# Substitutions in an antibody Fv against nitrogen regulatory protein P-II

The target is nitrogen regulatory protein P-II from Nitrososphaerota: MKRIDAMIPSIKRHAVVTAIMDTGAPGLTIAETRGRGSGKRPLVTAARASVRYIAEYNRTDLIIIIVDESKVQQVVNAIMNAAHTGKAGDGKIFVSTIEDIYDIATKSKSSI

The starting Fv, numbered sequentially along each chain: VH: QVQLQESGPGLVKPSQTLSLTCTVSAYSITSFVQWNWIRQHPGKGLEWIGYINYAGYTKYNPSLKSRVTISRDTSKNQFSLKLSSVTAADTAVYYCARPPSSKNPPSWGQGTTLTVSS VL: DIQMTQSPSSLSASVGDRVTITCRASQNILNLLAWYQQKPGKVPKPLIYSASKLHSGVPSRFSGSGSGTDFTLTISSLQPEDVATYFCHQDYRATQTFGAGTKLELK

Modelled complex:
Amino acid sequence: MKRIDAMIPSIKRHAVVTAIMDTGAPGLTIAETRGRGSGKRPLVTAARASVRYIAEYNRTDLIIIIVDESKVQQVVNAIMNAAHTGKAGDGKIFVSTIEDIYDIATKSKSSI
Amino acid sequence: QVQLQESGPGLVKPSQTLSLTCTVSAYSITSFVQWNWIRQHPGKGLEWIGYINYAGYTKYNPSLKSRVTISRDTSKNQFSLKLSSVTAADTAVYYCARPPSSKNPPSWGQGTTLTVSS
Amino acid sequence: DIQMTQSPSSLSASVGDRVTITCRASQNILNLLAWYQQKPGKVPKPLIYSASKLHSGVPSRFSGSGSGTDFTLTISSLQPEDVATYFCHQDYRATQTFGAGTKLELK
């Protein structure tokens, strides 16, 4: 089993979630986060339009998907296609190996 | 080794609801997989009916969606198919199946024949 | 839905022949294609997953190739026990589909 972590701008949440669900992935979990990258941060307009400032953190989502190894490329491609603009801040996808899964309801180790 | 076993009535009259159950042994149905129903009409190819996943979400073949319900009973390690308003066109062998993974081949039940006849 | 088109629909070959069966997807499915063998009165038996990977216990004379839309199942030297119907299958989308099958017979 593989874990896929997609860190994307929150404004792309709907498009990315739709693309993942179309793959038949078994499910996903979303955490709303605030992120700060090394690139230029966007200016935001205060309530009065004559005042602008740089936000300390950008709104990002962490989307977690657990899939079989054979489905990793498909899900990665779906996220990439849905989130890509070609500009800085499009996000990153991390893939890691799941060693064990425990089912809390049954108090047992799940097969992987 | 994982095993899947279909059970059901064998014969159903037109307009009734077919009800089939798949019992899974040596593997939990709450694992991170989709549990499938597939059928094969006499002398024909395979048709995917739908699945239920570990979280209870379902997906159905659009051609059957209005008549199909797939459910599960995690306490019995079972998942079930209901197909309403059956006709002779629903006569087929019905299979339950676990999909393949990098660690496990796909696993199919033996199949159960359903005949729709007056 | 993704249509899966198999060719040929039926095929006759002699023992020892190289047999090739094709499957074409109506859209790119990457390598998410499986091959099944079904003998009369039997449940479909898995042969290949991820387009080219053999399941455990499948004879090495079976091989799969292709990606994207065009896929091939090859039997390098046909044996009598290979007489069966062969199906391709995609699960690239949540809605899964099978090919219509290729019936393989001995001459």

All structures and binding effects here are computed, not measured.

## Step 1: heavy Y51→D, N53→S, S102→R; light R93→Y

In CDR-H2, heavy Y51 grazes target G24 and heavy N53 hydrogen-bonds to the backbone of target P26. The backbone of heavy S102 (CDR-H3) bonds to target D68, while light R93 (CDR-L3) skims target D22, T23 and Q74.

For binding to the target, the set is predicted to be very harmful. No reliable pose emerges to show why, and the starting Fv remains the working design.

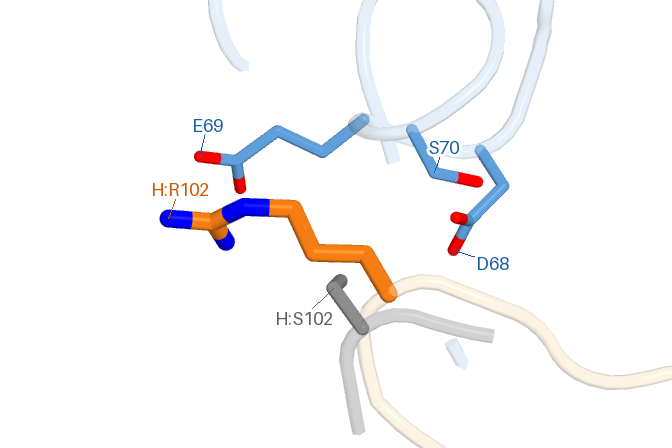
Heavy S102→R, laid onto the earlier pose near target D68, E69 and S70, with the old side chain gray, the new one orange and the target blue. Only one of the repeated predictions is pictured each time, with dashes for its possible hydrogen bonds; the text counts only contacts that most of the models share.

## Step 2: heavy Q34→N

Heavy Q34, in CDR-H1, hydrogen-bonds to the backbone of target G24.

Against the target, asparagine makes for a better predicted binder and joins the working design. The bond persists, and heavy Y57 now rests on target M21. The shorter, less flexible amide may let the antibody settle closer to this loop.

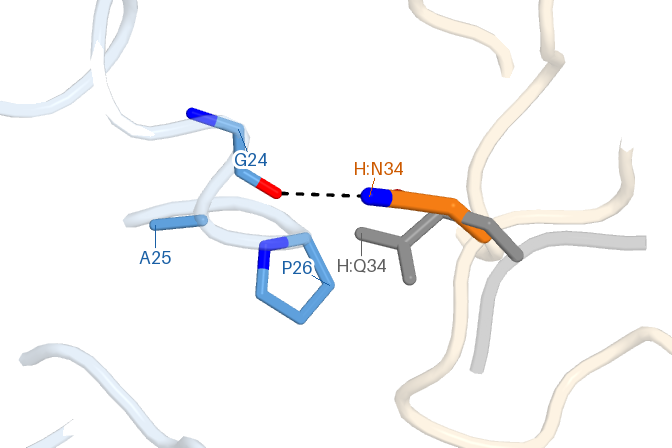
Heavy Q34→N beside target G24, A25 and P26.

## Step 3: heavy K103→R; light Y92→F, R93→T

Heavy K103 (CDR-H3) has no lasting contact in the working design. In CDR-L3, light Y92 lies against target Q74 and bonds to it through its own backbone, while light R93 remains peripheral.

Binding-wise, the variant is modelled as essentially unchanged and is not kept. Heavy R103 reaches target I112 and heavy S102 meets target E69, to no evident benefit. The light-chain contacts persist, suggesting that they need neither the hydroxyl nor the charge.

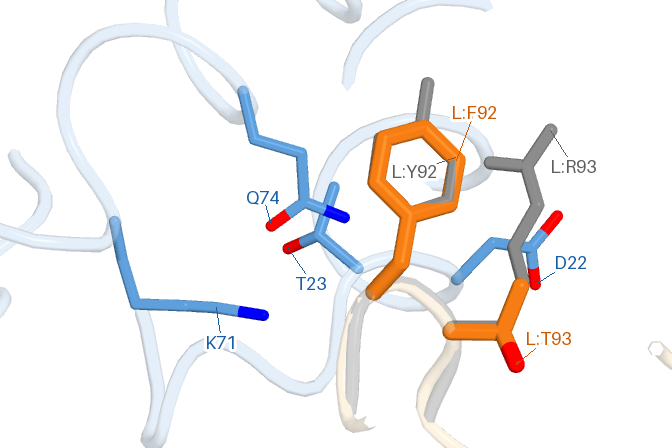
Light Y92→F and R93→T with target D22, T23, K71 and Q74.

## Step 4: heavy F32→W, A55→F; light L30→M

Heavy F32 (CDR-H1) sits against the hydrophobic target residues M1, I66 and I101. Heavy A55 (CDR-H2) makes no steady contact, and light L30 (CDR-L1) leans on target Q73 and Q74.

The variant's predicted affinity rises above the working design's, and all three substitutions carry forward. Heavy W32 covers target P26, G27 and I66 and bonds to the I66 backbone. Heavy F55 covers target G27 and L28, and light M30 keeps leucine's partners. Heavy N34 gains packing on target P26 as heavy Y54 loses it, and heavy Y57 leaves target M21. Glycine leaves the backbone exposed for flat rings to cover, a plausible but unproven source of the gain.

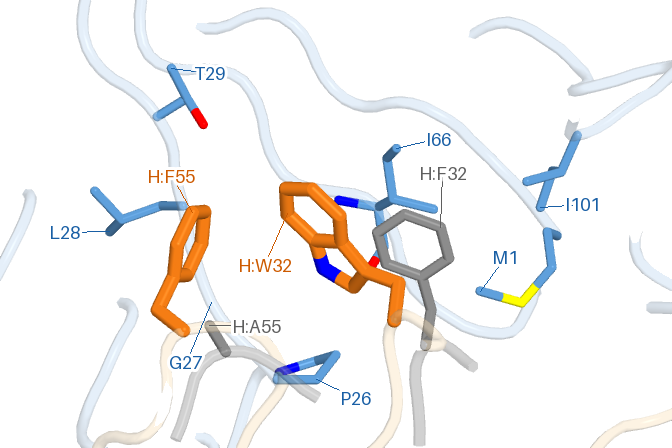
Heavy F32→W and A55→F among target M1, P26, G27, L28, T29, I66 and I101.

## Step 5: light N31→K, L32→N, R93→K, T95→V

Light L32 (CDR-L1) packs against target K71 and Q74, and light R93 brushes target D22 and T23. Light N31 (CDR-L1) and T95 (CDR-L3) have no steady partners.

The computed verdict is reduced binding, and the set is dropped. Light K93 forms a salt bridge with target D22, but light N32 only skims target S70 and K71. Losing leucine's cover over the aliphatic stems of target K71 and Q74 may outweigh the new charge pair.

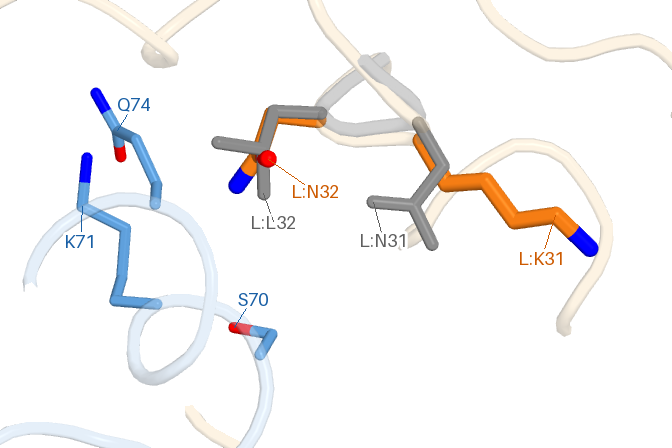
Light L32→N and N31→K near target S70, K71 and Q74.

## Step 6: heavy Y54→S, S101→F, S102→T; light S50→R

Heavy Y54 (CDR-H2) shares a backbone hydrogen bond with target P26. In CDR-H3, heavy S101 rests on target D68 and heavy S102 bonds to it. Light S50 (CDR-L2) grazes target S70.

For binding, these substitutions are predicted to be harmful and are discarded. Heavy S54 adds a bond to target P26, and light R50 packs against target S70. However, heavy F101 finds no partner and heavy T102 touches target D68 without the bond, so a disturbed CDR-H3 may be responsible.

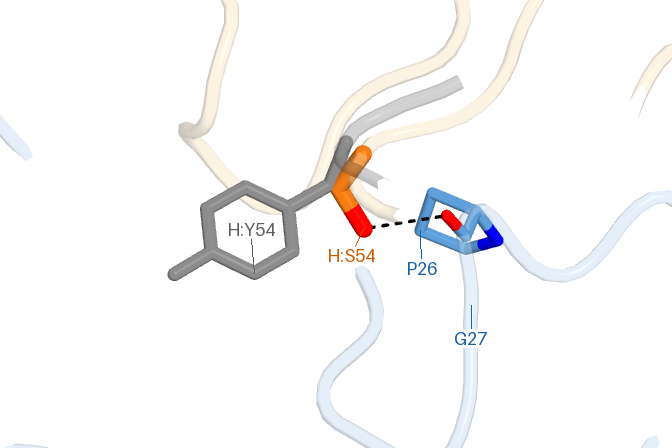
Heavy Y54→S beside target P26 and G27.

## Step 7: heavy Y51→V, F55→A, S102→A; light D91→N

Heavy Y51 skims target G24 and A25, and heavy F55 covers target G27 and L28. The backbones of heavy S102 and light D91 (CDR-L3) bond to target D68 and K71, respectively.

Against the target, this makes for a worse modelled binder, which is not kept. Both backbone bonds survive, but heavy V51 and A55 fall out of contact and heavy S101 leaves target D68. Removing the aromatic cover from target loop G24–L28 is a likely cost.

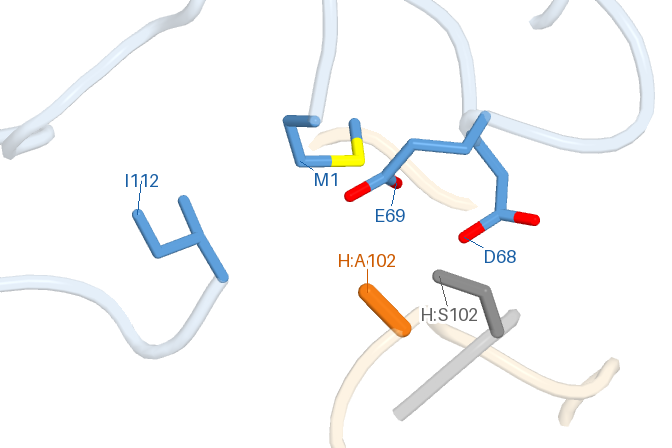
Heavy S102→A with target M1, D68, E69 and I112.

## Step 8: light Y92→F

Light Y92 holds target Q74, a helix residue, through packing and a backbone bond.

Binding-wise, the variant is predicted to be about the same, and tyrosine stays. Phenylalanine preserves both interactions, so the hydroxyl appears dispensable.

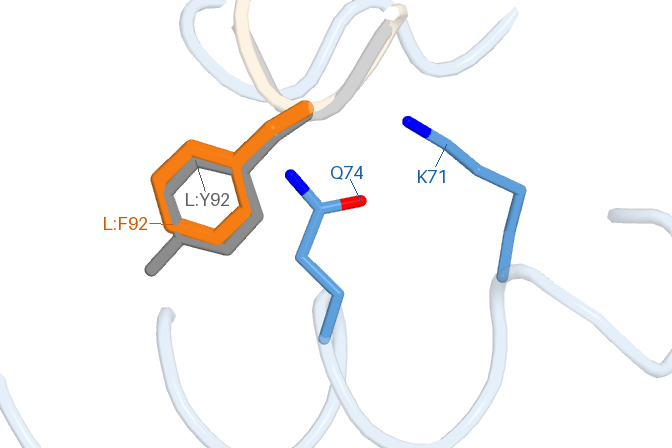
Light Y92→F beside target K71 and Q74.

## Step 9: heavy V33→Y, N34→G, F55→W; light M30→P

Heavy V33 (CDR-H1) brushes target P26, while heavy N34 packs against it and bonds to target G24. Heavy F55 covers target G27 and L28, and light M30 meets target Q73 and Q74.

Predicted affinity sinks far below the working design's, and the variant, lacking a dependable pose, is dropped. Glycine removes the bonding amide and proline constrains CDR-L1, but the larger rings could also be at fault.

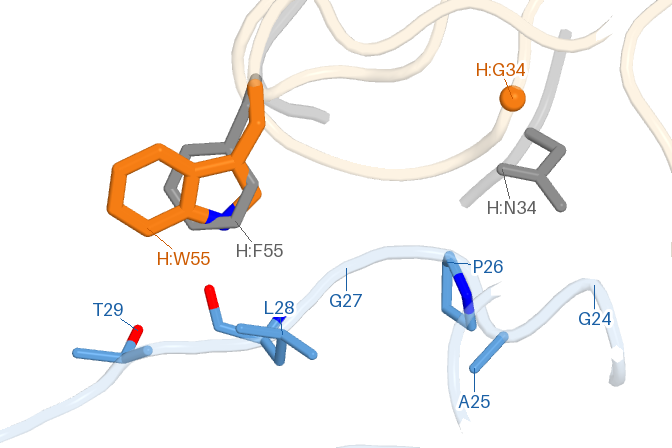
Heavy F55→W and N34→G along target G24 to T29.

## Step 10: heavy S101→V; light S50→D, D91→E

Heavy S101 contacts target D68, light S50 grazes target S70, and the light D91 backbone bonds to target K71.

The modelled verdict is reduced binding, so nothing carries forward. Heavy V101 reaches target M1 and I112, heavy S102 bonds to the target M1 backbone, light D50 meets target S70, and light E91 keeps its bond. These contacts do not explain the loss.

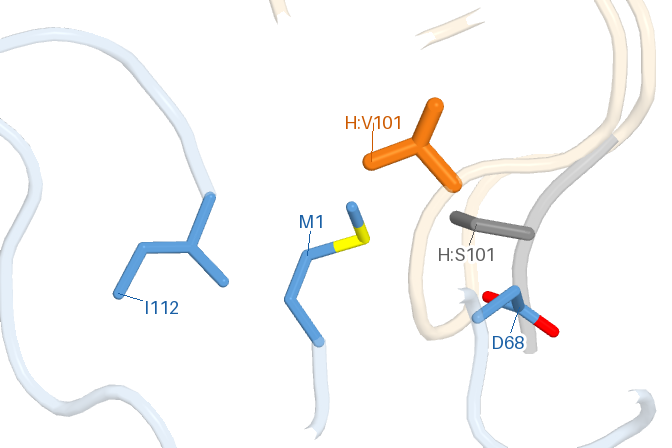
Heavy S101→V with target M1, D68 and I112.

## Step 11: heavy W32→F

Heavy W32 spans target P26, G27 and I66 and bonds to the I66 backbone.

For binding, the reversion is predicted to be inconsequential, and tryptophan stays. Phenylalanine loses the bond but packs against target I66 and I101. Either ring seems adequate, so the gain in step 4 probably owes more to heavy F55 or light M30.

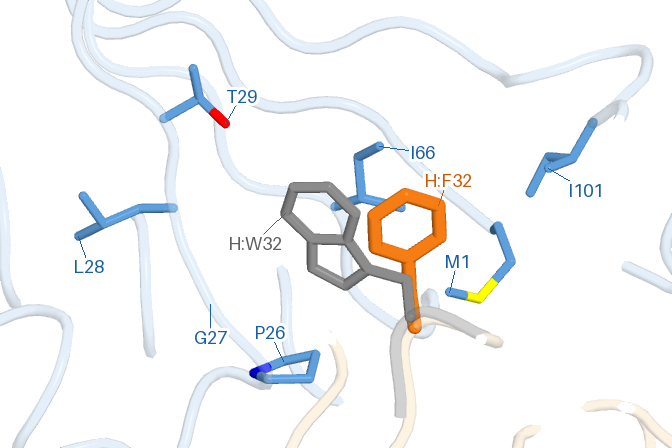
Heavy W32→F among target M1, P26, G27, L28, T29, I66 and I101.

## Step 12: heavy Y51→R

Heavy Y51 makes only glancing contact with target G24 and A25.

Against the target, arginine makes for a worse predicted binder and is not kept. It merely brushes target A25, an uncharged residue. Such slight contacts explain little, though tyrosine may support the neighboring antibody loops.

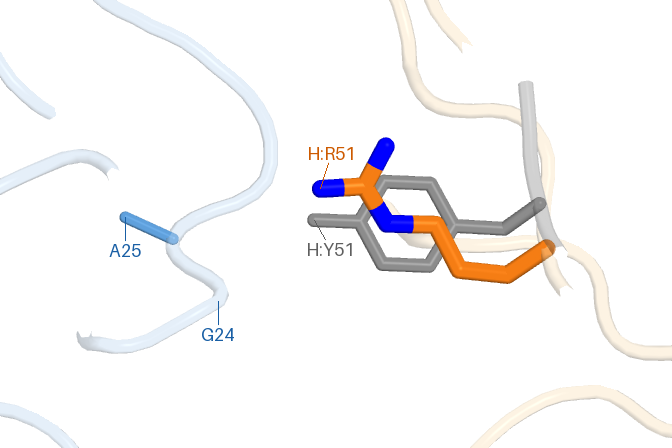
Heavy Y51→R beside target G24 and A25.

## Step 13: heavy Y51→N, F55→I, R98→S, S102→N

Heavy Y51 and F55 flank target loop G24–L28, and heavy S102 bonds to target D68. Heavy R98, at the base of CDR-H3, has no steady partner.

Binding-wise, the variant is modelled as severely impaired and is discarded. No trustworthy pose is available, but the loss of the same rings as in step 7 may contribute.

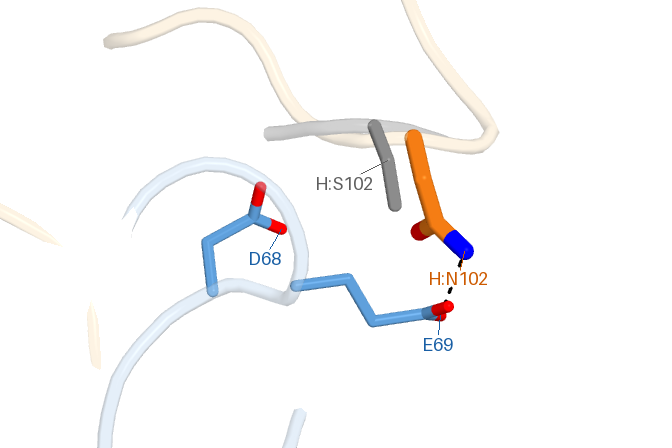
Heavy S102→N near target D68 and E69.

## Step 14: heavy S28→R, Y54→F, S102→H; light Y92→Q

Heavy S28 (CDR-H1) hydrogen-bonds to target D103. The backbones of heavy Y54, heavy S102 and light Y92 bond to target P26, D68 and Q74, respectively.

Expected affinity falls far below the working design's, and the set is dropped. Without a credible pose, crowding at the former serine sites and loss of the ring on target Q74 are only possible causes.

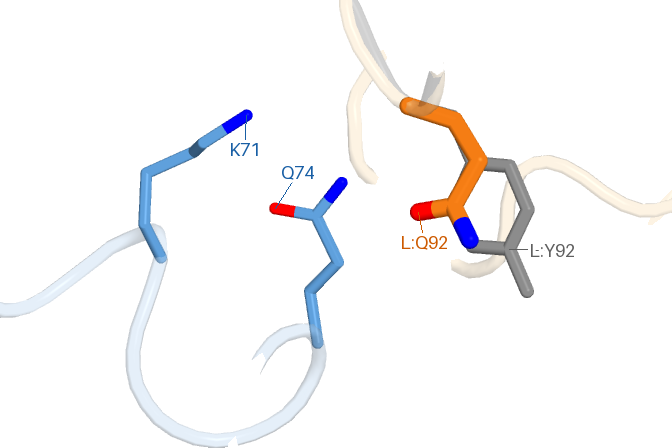
Light Y92→Q near target K71 and Q74.

## Step 15: heavy R98→I

Heavy R98 has no persistent contact with the target.

The computed verdict is essentially unchanged binding, and arginine stays. Isoleucine grazes target I112, heavy V33 packs against that residue, and heavy Y27 bonds to target S111, while heavy S101 leaves target D68. These new contacts with the target's tail appear to bring no net gain.

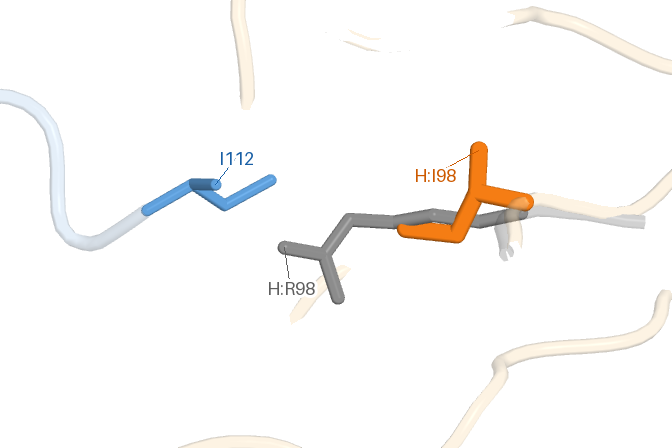
Heavy R98→I beside target I112.

## Step 16: heavy N34→D, F55→Y; light A94→L

Heavy N34 bonds to the target G24 backbone, and heavy F55 covers target G27 and L28. Light A94 (CDR-L3) nestles against target D22, sharing a backbone bond.

For binding, the combination is predicted to be very harmful. It yields no reliable pose and is discarded. Aspartate cannot donate a side-chain bond to a backbone carbonyl, and leucine may crowd target D22, but neither effect is isolated.

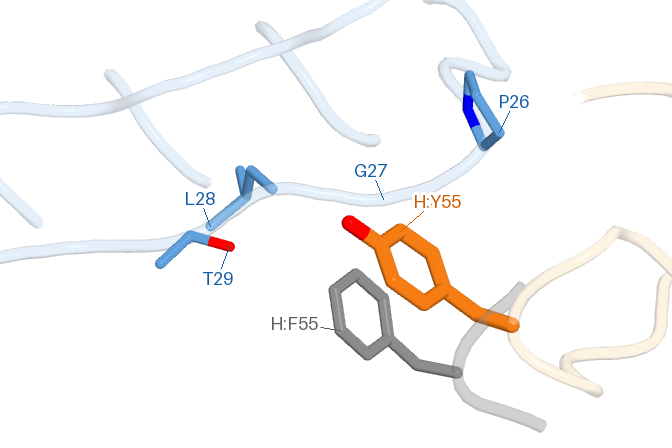
Heavy F55→Y near target P26, G27, L28 and T29.

## Step 17: heavy T30→Y, S101→M; light Y92→F, R93→T

Heavy T30 (CDR-H1) hydrogen-bonds to target D103, and heavy S101 touches target D68. Light Y92 holds target Q74, while light R93 skims target D22 and T23.

Against the target, this makes for a better predicted binder, which becomes the working design. Heavy Y30 has no steady partner, heavy M101 packs against target M1, and the light-chain contacts change little. Heavy W32 extends onto target L28 and T29 and bonds to the G27 backbone, while heavy N53 loses its bond to target P26.

Given steps 3 and 8, the heavy-chain pair is the likelier source of the gain. Flexible methionine may suit target M1, although contact alone seems insufficient, since valine also reaches it in step 10.

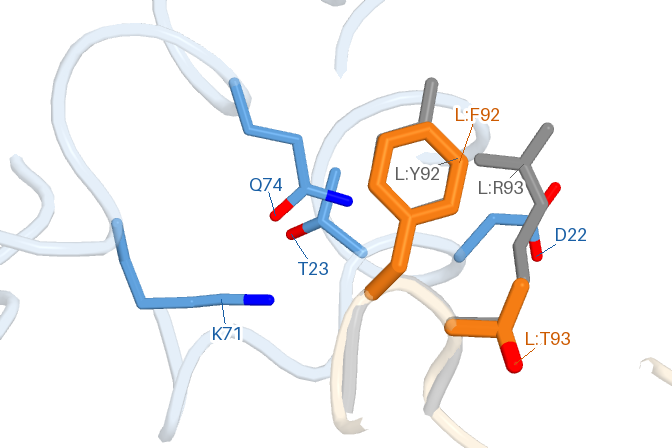
Light Y92→F and R93→T with target D22, T23, K71 and Q74.

## Step 18: light F92→W

Light F92 lies against target Q74 and bonds to it through the backbone.

Binding-wise, the variant is predicted to be severely impaired, and phenylalanine stays. Tryptophan retains both interactions, but light M30 loses target Q74, light L32 loses target K71, and heavy W32 loses target T29. The larger ring probably wedges its neighbors away from the helix.

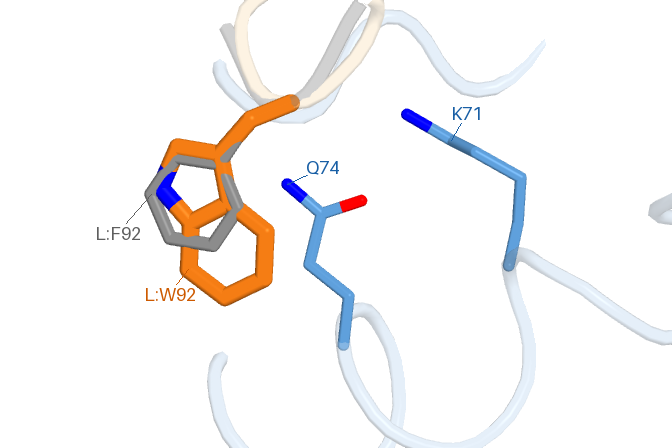
Light F92→W beside target K71 and Q74.

## The resulting design

The best design is that of step 17, combining heavy T30→Y, F32→W, Q34→N, A55→F and S101→M with light L30→M, Y92→F and R93→T. It is predicted to bind far better than the starting Fv, with moderate confidence in the modelled interface.

Its sequence: VH: QVQLQESGPGLVKPSQTLSLTCTVSAYSIYSWVNWNWIRQHPGKGLEWIGYINYFGYTKYNPSLKSRVTISRDTSKNQFSLKLSSVTAADTAVYYCARPPMSKNPPSWGQGTTLTVSS VL: DIQMTQSPSSLSASVGDRVTITCRASQNIMNLLAWYQQKPGKVPKPLIYSASKLHSGVPSRFSGSGSGTDFTLTISSLQPEDVATYFCHQDFTATQTFGAGTKLELK

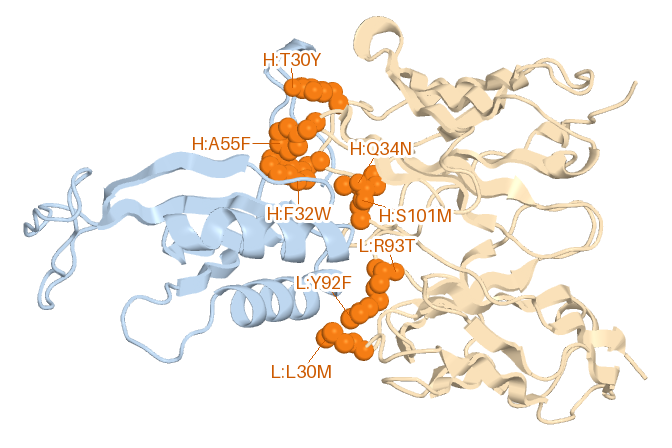
The final complex, with the target pale blue, the binder pale orange and side chains that differ from the start as orange spheres.

## What this target wants from a binder

The predictions favor aromatic cover and backbone hydrogen bonds along target G24–T29 and nearby I66. They prefer asparagine to glutamine at heavy 34 and tyrosine to arginine at heavy 51, and they accept tryptophan or phenylalanine at heavy 32. Phenylalanine at heavy 55 and methionine at heavy 101, facing target M1, belong to improved combinations but are never tested alone.

On the target helix bearing K71, Q73 and Q74, the predictions favor aliphatic side chains at light 30 and 32, with phenylalanine or tyrosine at light 92. Backbone bonds from heavy S102, light D91 and light A94 to target D68, K71 and D22 complete the interface.

The clearest substitutions to avoid are tryptophan at light 92 and arginine at heavy 51. Every variant replacing heavy N34, F55 or S102 is also predicted to bind worse, though always alongside other changes. New contacts, even a salt bridge, do not guarantee better predicted binding, especially when existing packing is lost.